User: The target is an antitoxin from Cyanophyceae.

Target sequence: MGENRVTTIAGEGFFRLTVEDFRENAMEIMKRVMFQGDRILLQEAGEDVGAIVPEAEFHKLDYLMAEIKPSQFMPDEEAYYEDEGAIHCIYPDEFLDDLENILADVNEFDELFGLLPTKEMGEDVDIFISAAIVMSVDRFWVPDYVMAERQAMVGESV

Starting minibinder: MNVEEQVLKLAAFLKARGVTDDYDFVKKKVYEIKEKNGLDSREGRVRFLIDIMYLAEALLEAAQ

This is the structural model for those sequences.
């Protein structure tokens, strides 16, 4: 990743970078999301094509839609393959190997993918619980719009 | 944005929680939200997702 900054939008910090730049330093970027809380928008040909956010960001929305949760319920092998109301969980190498198809699914079908950490990422990591979520660009913006709407309502109602 | 997929997801969610098994009711509500917001822009699609979330919350609260 070069010295170029990723532009922040709407007052919350995130990094925007091309899919090509992501591939060049993907493991370190995914570790930043998983363990440092960075939020990433991926671009291809000048268009945003997907987002990678900390798993905790996903939980902010979960309380309104239901208890659709990442595969944190099942710490055994089935947890990251379970599909009964759970998010599809994959390892970083699986994501990178099929990146374009996964991003297409994410944007076309509003699919969600959980990224599982690996042992190489740290001594304490739990390889059966997702630490990041791949989501559509539309879903990426949901919290910002909700926060902006609520701030406007507080300014009017208080 | 696949609107029918959103209908299926919401209908399954509400049915699993015993709120309603009326698929046509859920579909009608989702399409009203689609028409309200429009799906031609990022803002419209984001608002659509937000309104789906609020609909689900309201229906869950009403079922209590």
């Amino acid at each position: 990743m070069g010295e170029n900054r990723v532009t922040t939008i709407a007052g919350e910090g995130f990094f925007r970078l091309t899919v090509e730049d992501f591939r060049e330093n993907a493991m370190e970027i995914m570790k930043r999301v998983m363990f440092q809380g960075d939020r990433i928008l991926l671009q291809e040909a000048g268009e945003d094509v997907g987002a990678i956010v900390p798993e905790a960001e996903f939980h902010k929305l979960d309380y309104l839609m239901a208890e659709i949760k990442p595969s944190q319920f099942m710490p055994d092998e089935e947890a990251y393959y379970e599909d009964e109301g759970a998010i599809h969980c994959i390892y970083p190498d699986e994501f990178l190997d099929d990146l374009e198809n996964i991003l297409a699914d994410v944007n076309e079908f509003d699919e969600l993918f959980g990224l599982l950490p690996t042992k190489e990422m740290g001594e304490d990591v739990d390889i059966f619980i997702s630490a990041a979520i791949v989501m559509s660009v539309d879903r990426f913006w949901v919290p910002d719009y909700v926060m902006a709407e609520r701030q406007a309502m507080v300014g009017e109602s208080v | 944005m696949n609107v029918e997929e959103q209908v299926l997801k919401l209908a399954a969610f509400l049915k699993a929680r015993g709120v309603t098994d009326d698929y046509d009711f859920v579909k009608k509500k989702v399409y009203e939200i689609k028409e309200k917001n429009g799906l031609d822009s990022r803002e419209g699609r984001v608002r659509f997702l937000i309104d789906i979330m609020y609909l689900a919350e309201a229906l869950l609260e009403a079922a209590q």

Model: All structures and outcomes discussed here are computed predictions, plausible but unconfirmed by measurement.

User: What is the verdict on Y54->R in the binder?

Model: Beneficial, by prediction. On the binder's third helix, Y54 only grazes target V146, E149 and R150, whereas arginine forms a salt bridge with E149. That charge pairing probably explains the gain, and this variant becomes the working design.

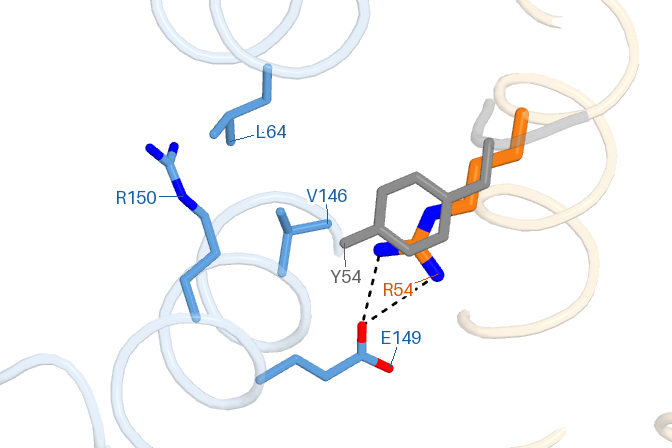
Y54->R near target V146, E149 and R150, with the old side chain gray, the new one orange and target residues blue. Dashes in these pictures mark polar contacts in a single prediction; the text goes by what most predictions agree on, which may be fewer bonds.

User: True or false: adding E43->Y and L49->K would outperform the working design.

Model: False, it is predicted to underperform badly. Binder E43 rests against target Y145, and L49 against D138, R139 and V142, but the variant has no reliable placement. Lysine may be unwelcome beside nonpolar V142 and positive R139, though the tyrosine could share the blame.

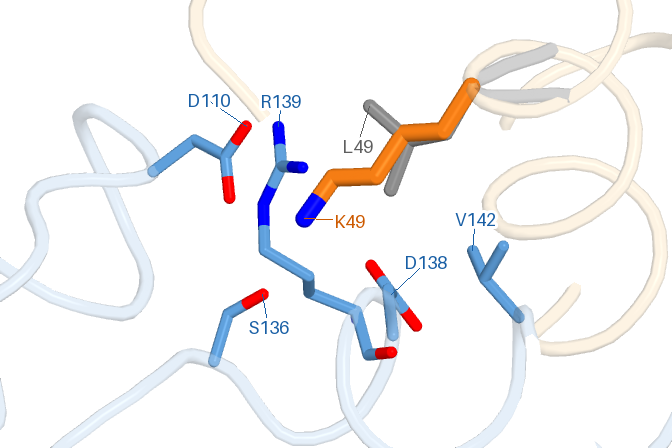
L49->K, overlaid on the earlier pose, near target D138, R139 and V142.

User: Is binding worse or better with A56->Y and L60->N?

Model: Neither; predicted binding is about the same. Tyrosine reaches target A66, giving position 56 a contact it lacked, while position 60 has no lasting partner either way. An added contact need not help, and neither substitution is kept.

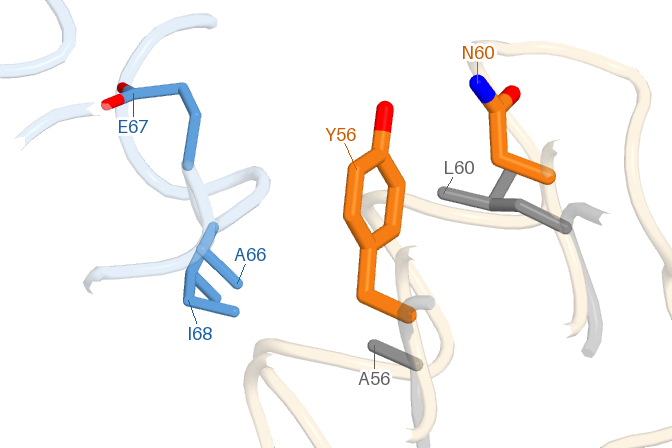
A56->Y and L60->N with target A66, E67 and I68.

User: Verdict on R45->E?

Model: Strongly detrimental in the prediction. Binder R45 lies against target D138 and forms a salt bridge with it. Glutamate would turn that attraction into repulsion, which likely explains why no convincing bound arrangement emerges.

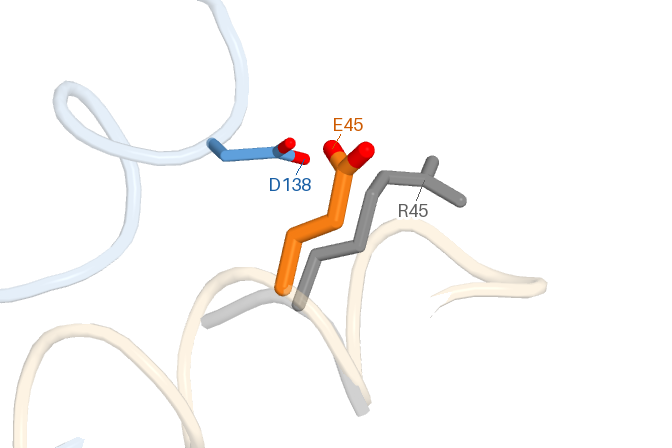
R45->E, overlaid on the earlier pose, beside target D138.

User: True or false: R45->M with L49->E would beat the working design.

Model: False, it is expected to fall far behind, and its placement is uncertain. Methionine cannot keep the salt bridge to target D138, and glutamate brings negative charge to where leucine meets D138 and V142. Either could be responsible.

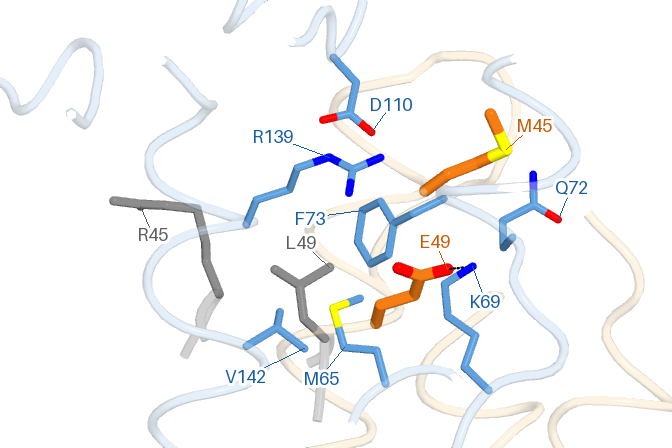
R45->M and L49->E with target residues including D110, R139 and V142.

User: Is binding worse or better with F13->M and I52->L?

Model: Neither; it is essentially unchanged in the model. The binder shifts, but neither position, on the first and third helices respectively, consistently touches the target before or after. The working design stays as it is.

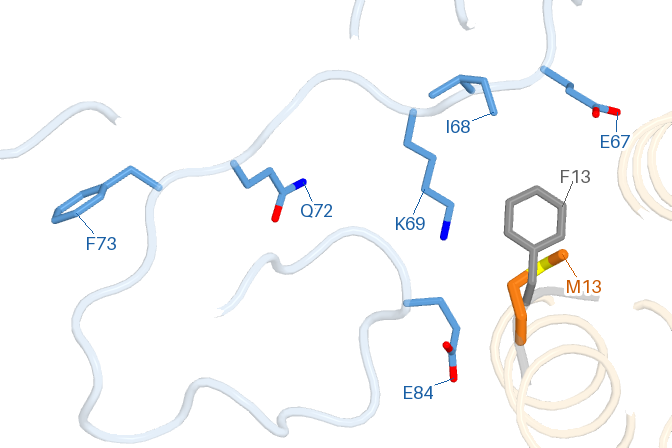
F13->M with target residues including I68, Q72 and F73.

User: Verdict on N2->W with L49->N?

Model: Predicted to be very detrimental. Binder N2, in the opening loop, lies against target F109 and shares a backbone hydrogen bond with E108. The variant cannot be placed with confidence. Tryptophan might crowd that loop, or polar asparagine might poorly replace leucine against target V142.

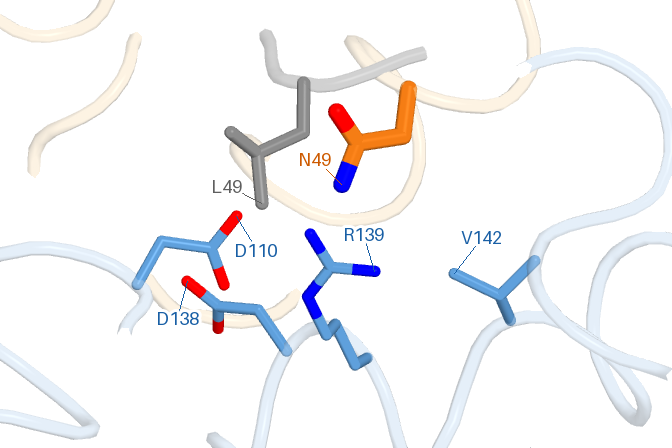
L49->N with target D110, D138, R139 and V142.

User: True or false: the L10->Y and I50->L variant would bind better.

Model: False, predicted binding is far worse, with no dependable complex. Binder I50 nestles against target V142 and V146, while L10 makes no regular contact. Leucine's different branching may fit those valines poorly, or tyrosine may disturb the binder's own fold.

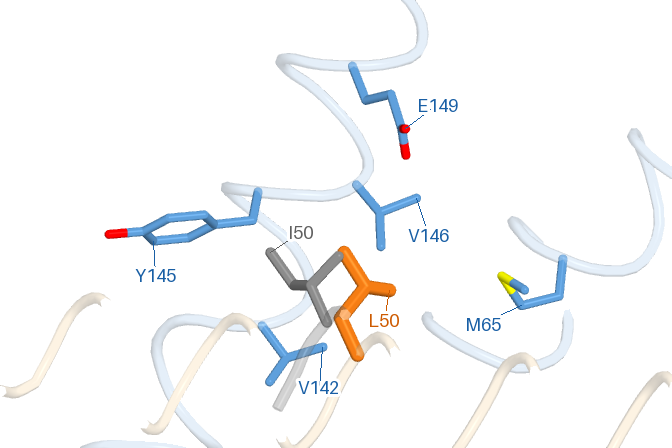
I50->L with target residues including V142, Y145 and V146.

User: Is binding worse or better with R42->Y and I50->M?

Model: Much worse, as modelled. Binder R42 lies along target V137, D138 and W141 and pairs with the charge of D138. Tyrosine lacks the positive charge, and flexible methionine reshapes the contact at position 50. With the variant's placement unresolved, both remain possible causes.

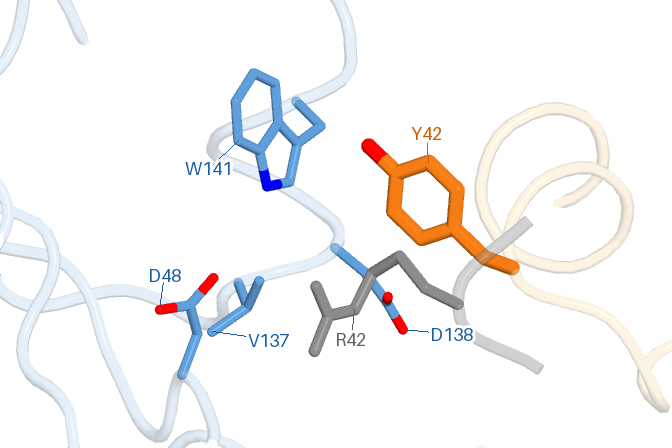
R42->Y with target D48, V137, D138 and W141.

User: Verdict on R45->F with L60->H?

Model: Heavily detrimental, by prediction, and no trustworthy complex results. Phenylalanine cannot form the salt bridge to target D138. Since binder L60 has no stable target contact, losing R45 is the likelier cause, consistent with the other replacements there.

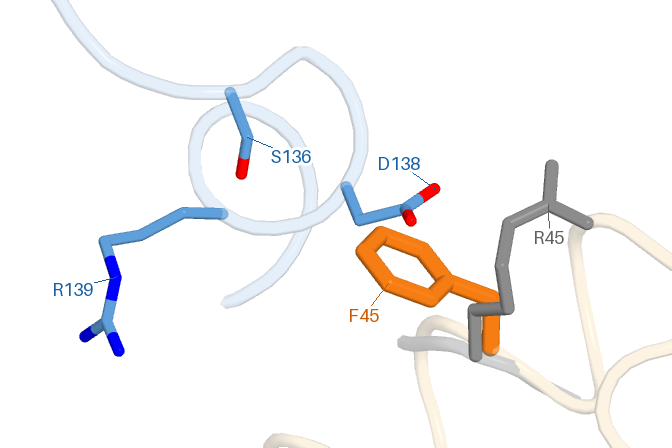
R45->F, overlaid on the earlier pose, near target S136, D138 and R139.

User: True or false: K9->Q would outperform the working design.

Model: False, it is predicted to underperform. From the binder's first helix, K9 hydrogen-bonds to the backbone of target F109 and D110. Glutamine merely brushes F109, and the binder shifts. A shorter, neutral side chain apparently holds this loop less well.

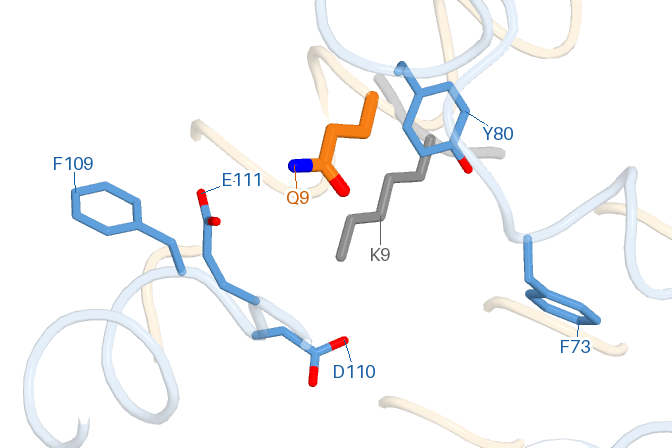
K9->Q with target residues including F109, D110 and E111.

User: Is binding worse or better with R42->E and V46->I?

Model: Far worse in the prediction. Glutamate loses the salt bridge to target D138 and only skims W141 and Y145. Isoleucine keeps valine's contacts with target D138, W141, V142 and Y145, so the charge reversal is the stronger suspect, although it is not isolated.

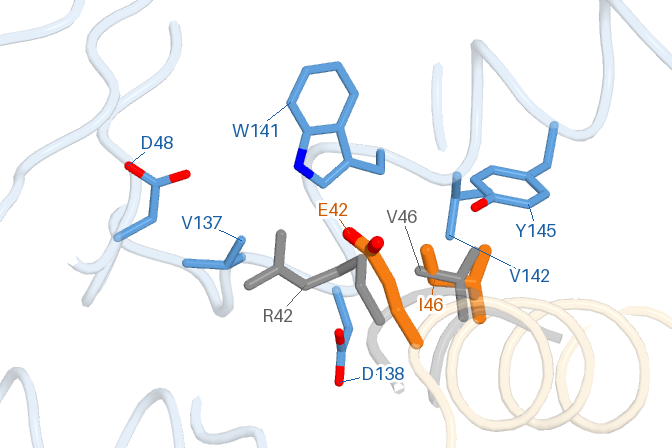
R42->E and V46->I with target residues including D138, W141, V142 and Y145.

User: Verdict on K9->L?

Model: Severely detrimental, as computed. Leucine's side chain cannot hydrogen-bond to the backbone of target F109 and D110, and it loses steady contact altogether. A new backbone hydrogen bond between binder M1 and target E108 evidently does not compensate.

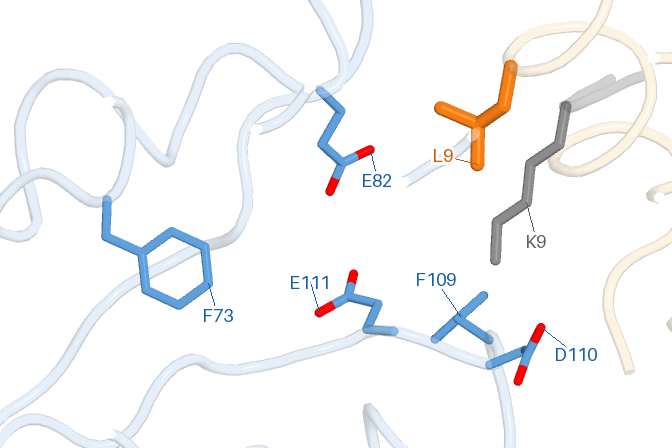
K9->L with target residues including F73, F109 and D110.

User: True or false: Q6->I with R54->P would improve binding.

Model: False, binding is expected to be much poorer, and the binder finds no clear position. Isoleucine gives up the hydrogen bond from Q6 to target D110. Proline removes the salt bridge to target E149 and may also kink the third helix.

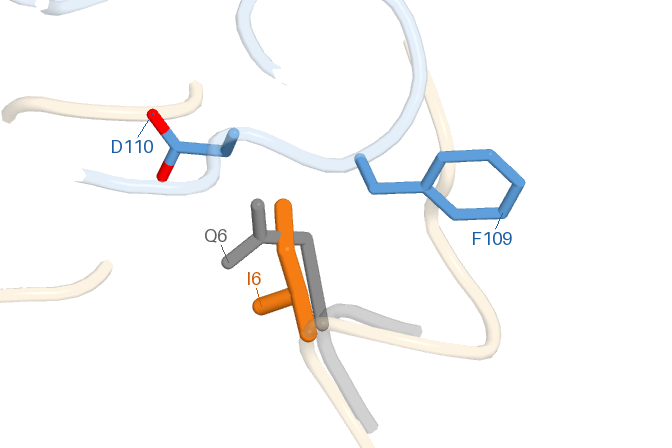
Q6->I, overlaid on the earlier pose, beside target F109 and D110.

User: Is binding worse or better with K9->I and A56->V?

Model: Predicted to be far worse. Isoleucine loses lysine's hydrogen bonds to the target loop, while neither alanine nor valine at 56 engages the target. This echoes K9->L and suggests that position 9 needs a long hydrogen-bond donor.

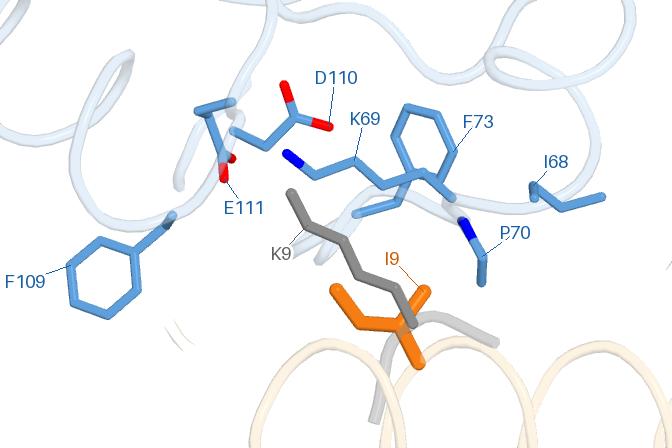
K9->I with target residues including F109, D110 and E111.

User: Verdict on E5->Y with R47->Y?

Model: Beneficial in the model. Binder E5 touches target F109 but sits near the like charge of E111. Tyrosine keeps the F109 contact and hydrogen-bonds to E111, plausibly replacing repulsion with attraction, and binder K9 gains a salt bridge to target D110. Position 47 leans on target Y145 either way. Both substitutions join the working design.

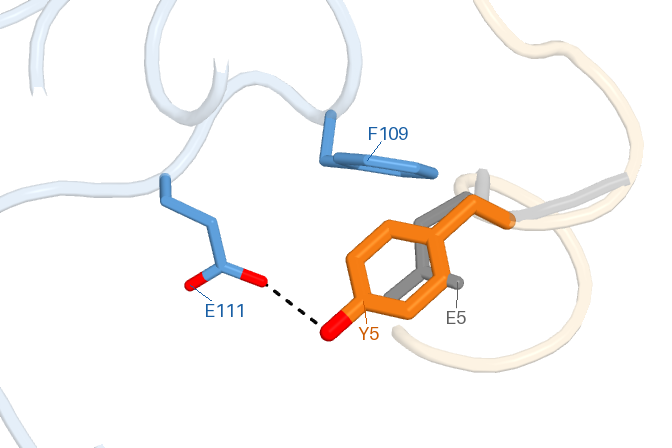
E5->Y beside target F109 and E111.

User: True or false: A12->D with I52->Q would outperform this working design.

Model: True, it is predicted to, and both are carried forward. Neither position holds a target contact before or after, so direct contacts do not explain the gain. The binder shifts: Q6 trades its hydrogen bond to target D110 for one to the F109 backbone, R42 forms a salt bridge with target D48, and L49 reaches target D110. This repositioning may be what helps.

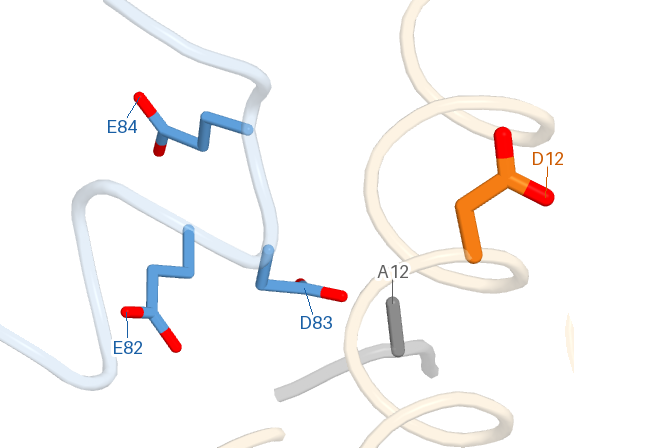
A12->D with target E82, D83 and E84.

User: Is binding worse or better with R42->P and L49->R?

Model: Much worse, by prediction. Proline loses the hold on target D48 and W141, and the binder moves. Arginine at 49 gains a salt bridge to target D110, but sits near positive R139 and gives up leucine's packing against D138, R139 and V142. The losses seem to outweigh the new charge pair.

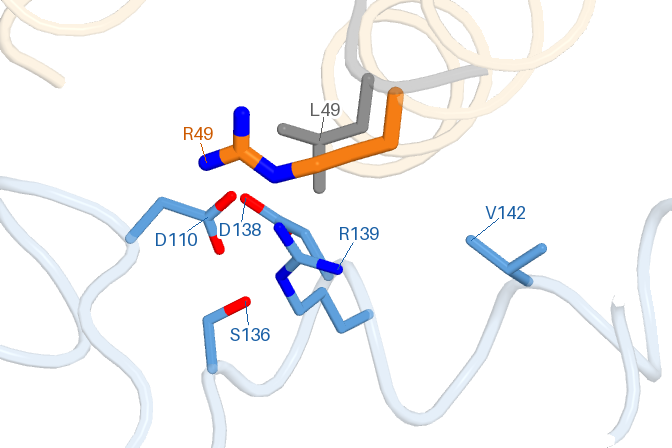
L49->R with target residues including D110, R139 and V142.

User: Verdict on Y47->R?

Model: Neutral, as predicted, so Y47 stays. The restored arginine makes only glancing contact with target Y145, while binder R42 switches its salt bridge from target D48 to D138 and picks up V137. The tie suggests that E5->Y supplies most of the benefit seen together with R47->Y.

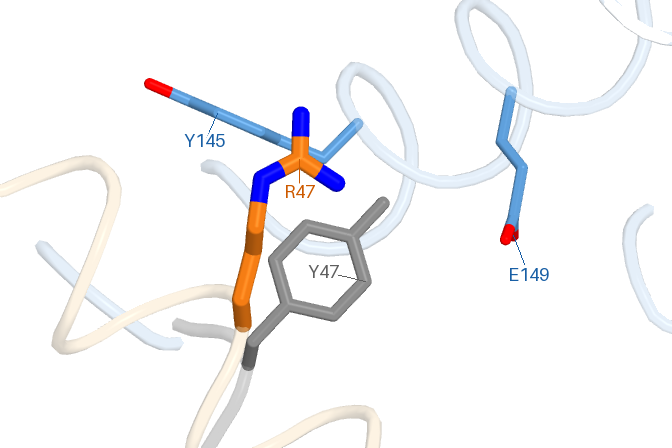
Y47->R with target Y145 and E149.

User: Which design is best overall?

Model: The one carrying E5->Y, A12->D, R47->Y, I52->Q and Y54->R. It is predicted to bind far better than the starting design, with a confidently modelled interface.

Final sequence: MNVEYQVLKLADFLKARGVTDDYDFVKKKVYEIKEKNGLDSREGRVYFLIDQMRLAEALLEAAQ

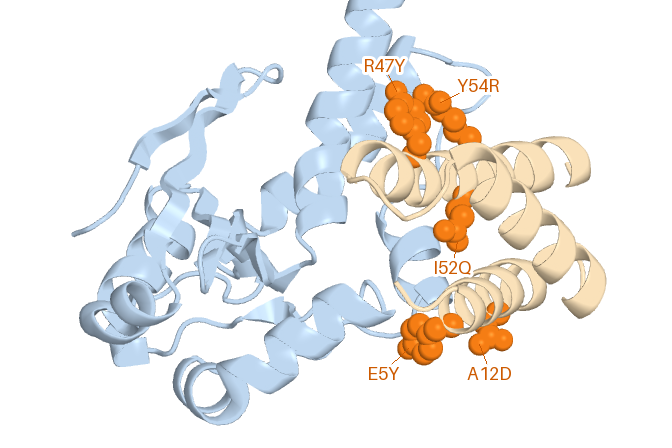
The final complex, with the target pale blue, the binder pale orange and side chains that differ from the start as orange spheres.

User: What does this target want from a binder?

Model: The predictions favor a third helix with a nonpolar middle flanked by positive charges. Binder V46, L49 and I50 cover the target helix around W141, V142, Y145 and V146. Binder R45 pairs with target D138, R42 with D48 or D138, and R54 with E149. Position 47 accepts either tyrosine or arginine.

On the first helix, they favor hydrogen-bond donors facing target F109, D110 and E111: tyrosine at 5, glutamine at 6 and especially lysine at 9. Binder D12 and Q52 appear to help indirectly, with their separate roles unresolved.

The clearest things to avoid are an acid at 45 and a shorter, uncharged residue at 9. Variants that remove R42, put a polar or charged residue at 49, replace I50 or introduce proline into the third helix are also predicted to fare badly, although that evidence comes entirely from paired substitutions.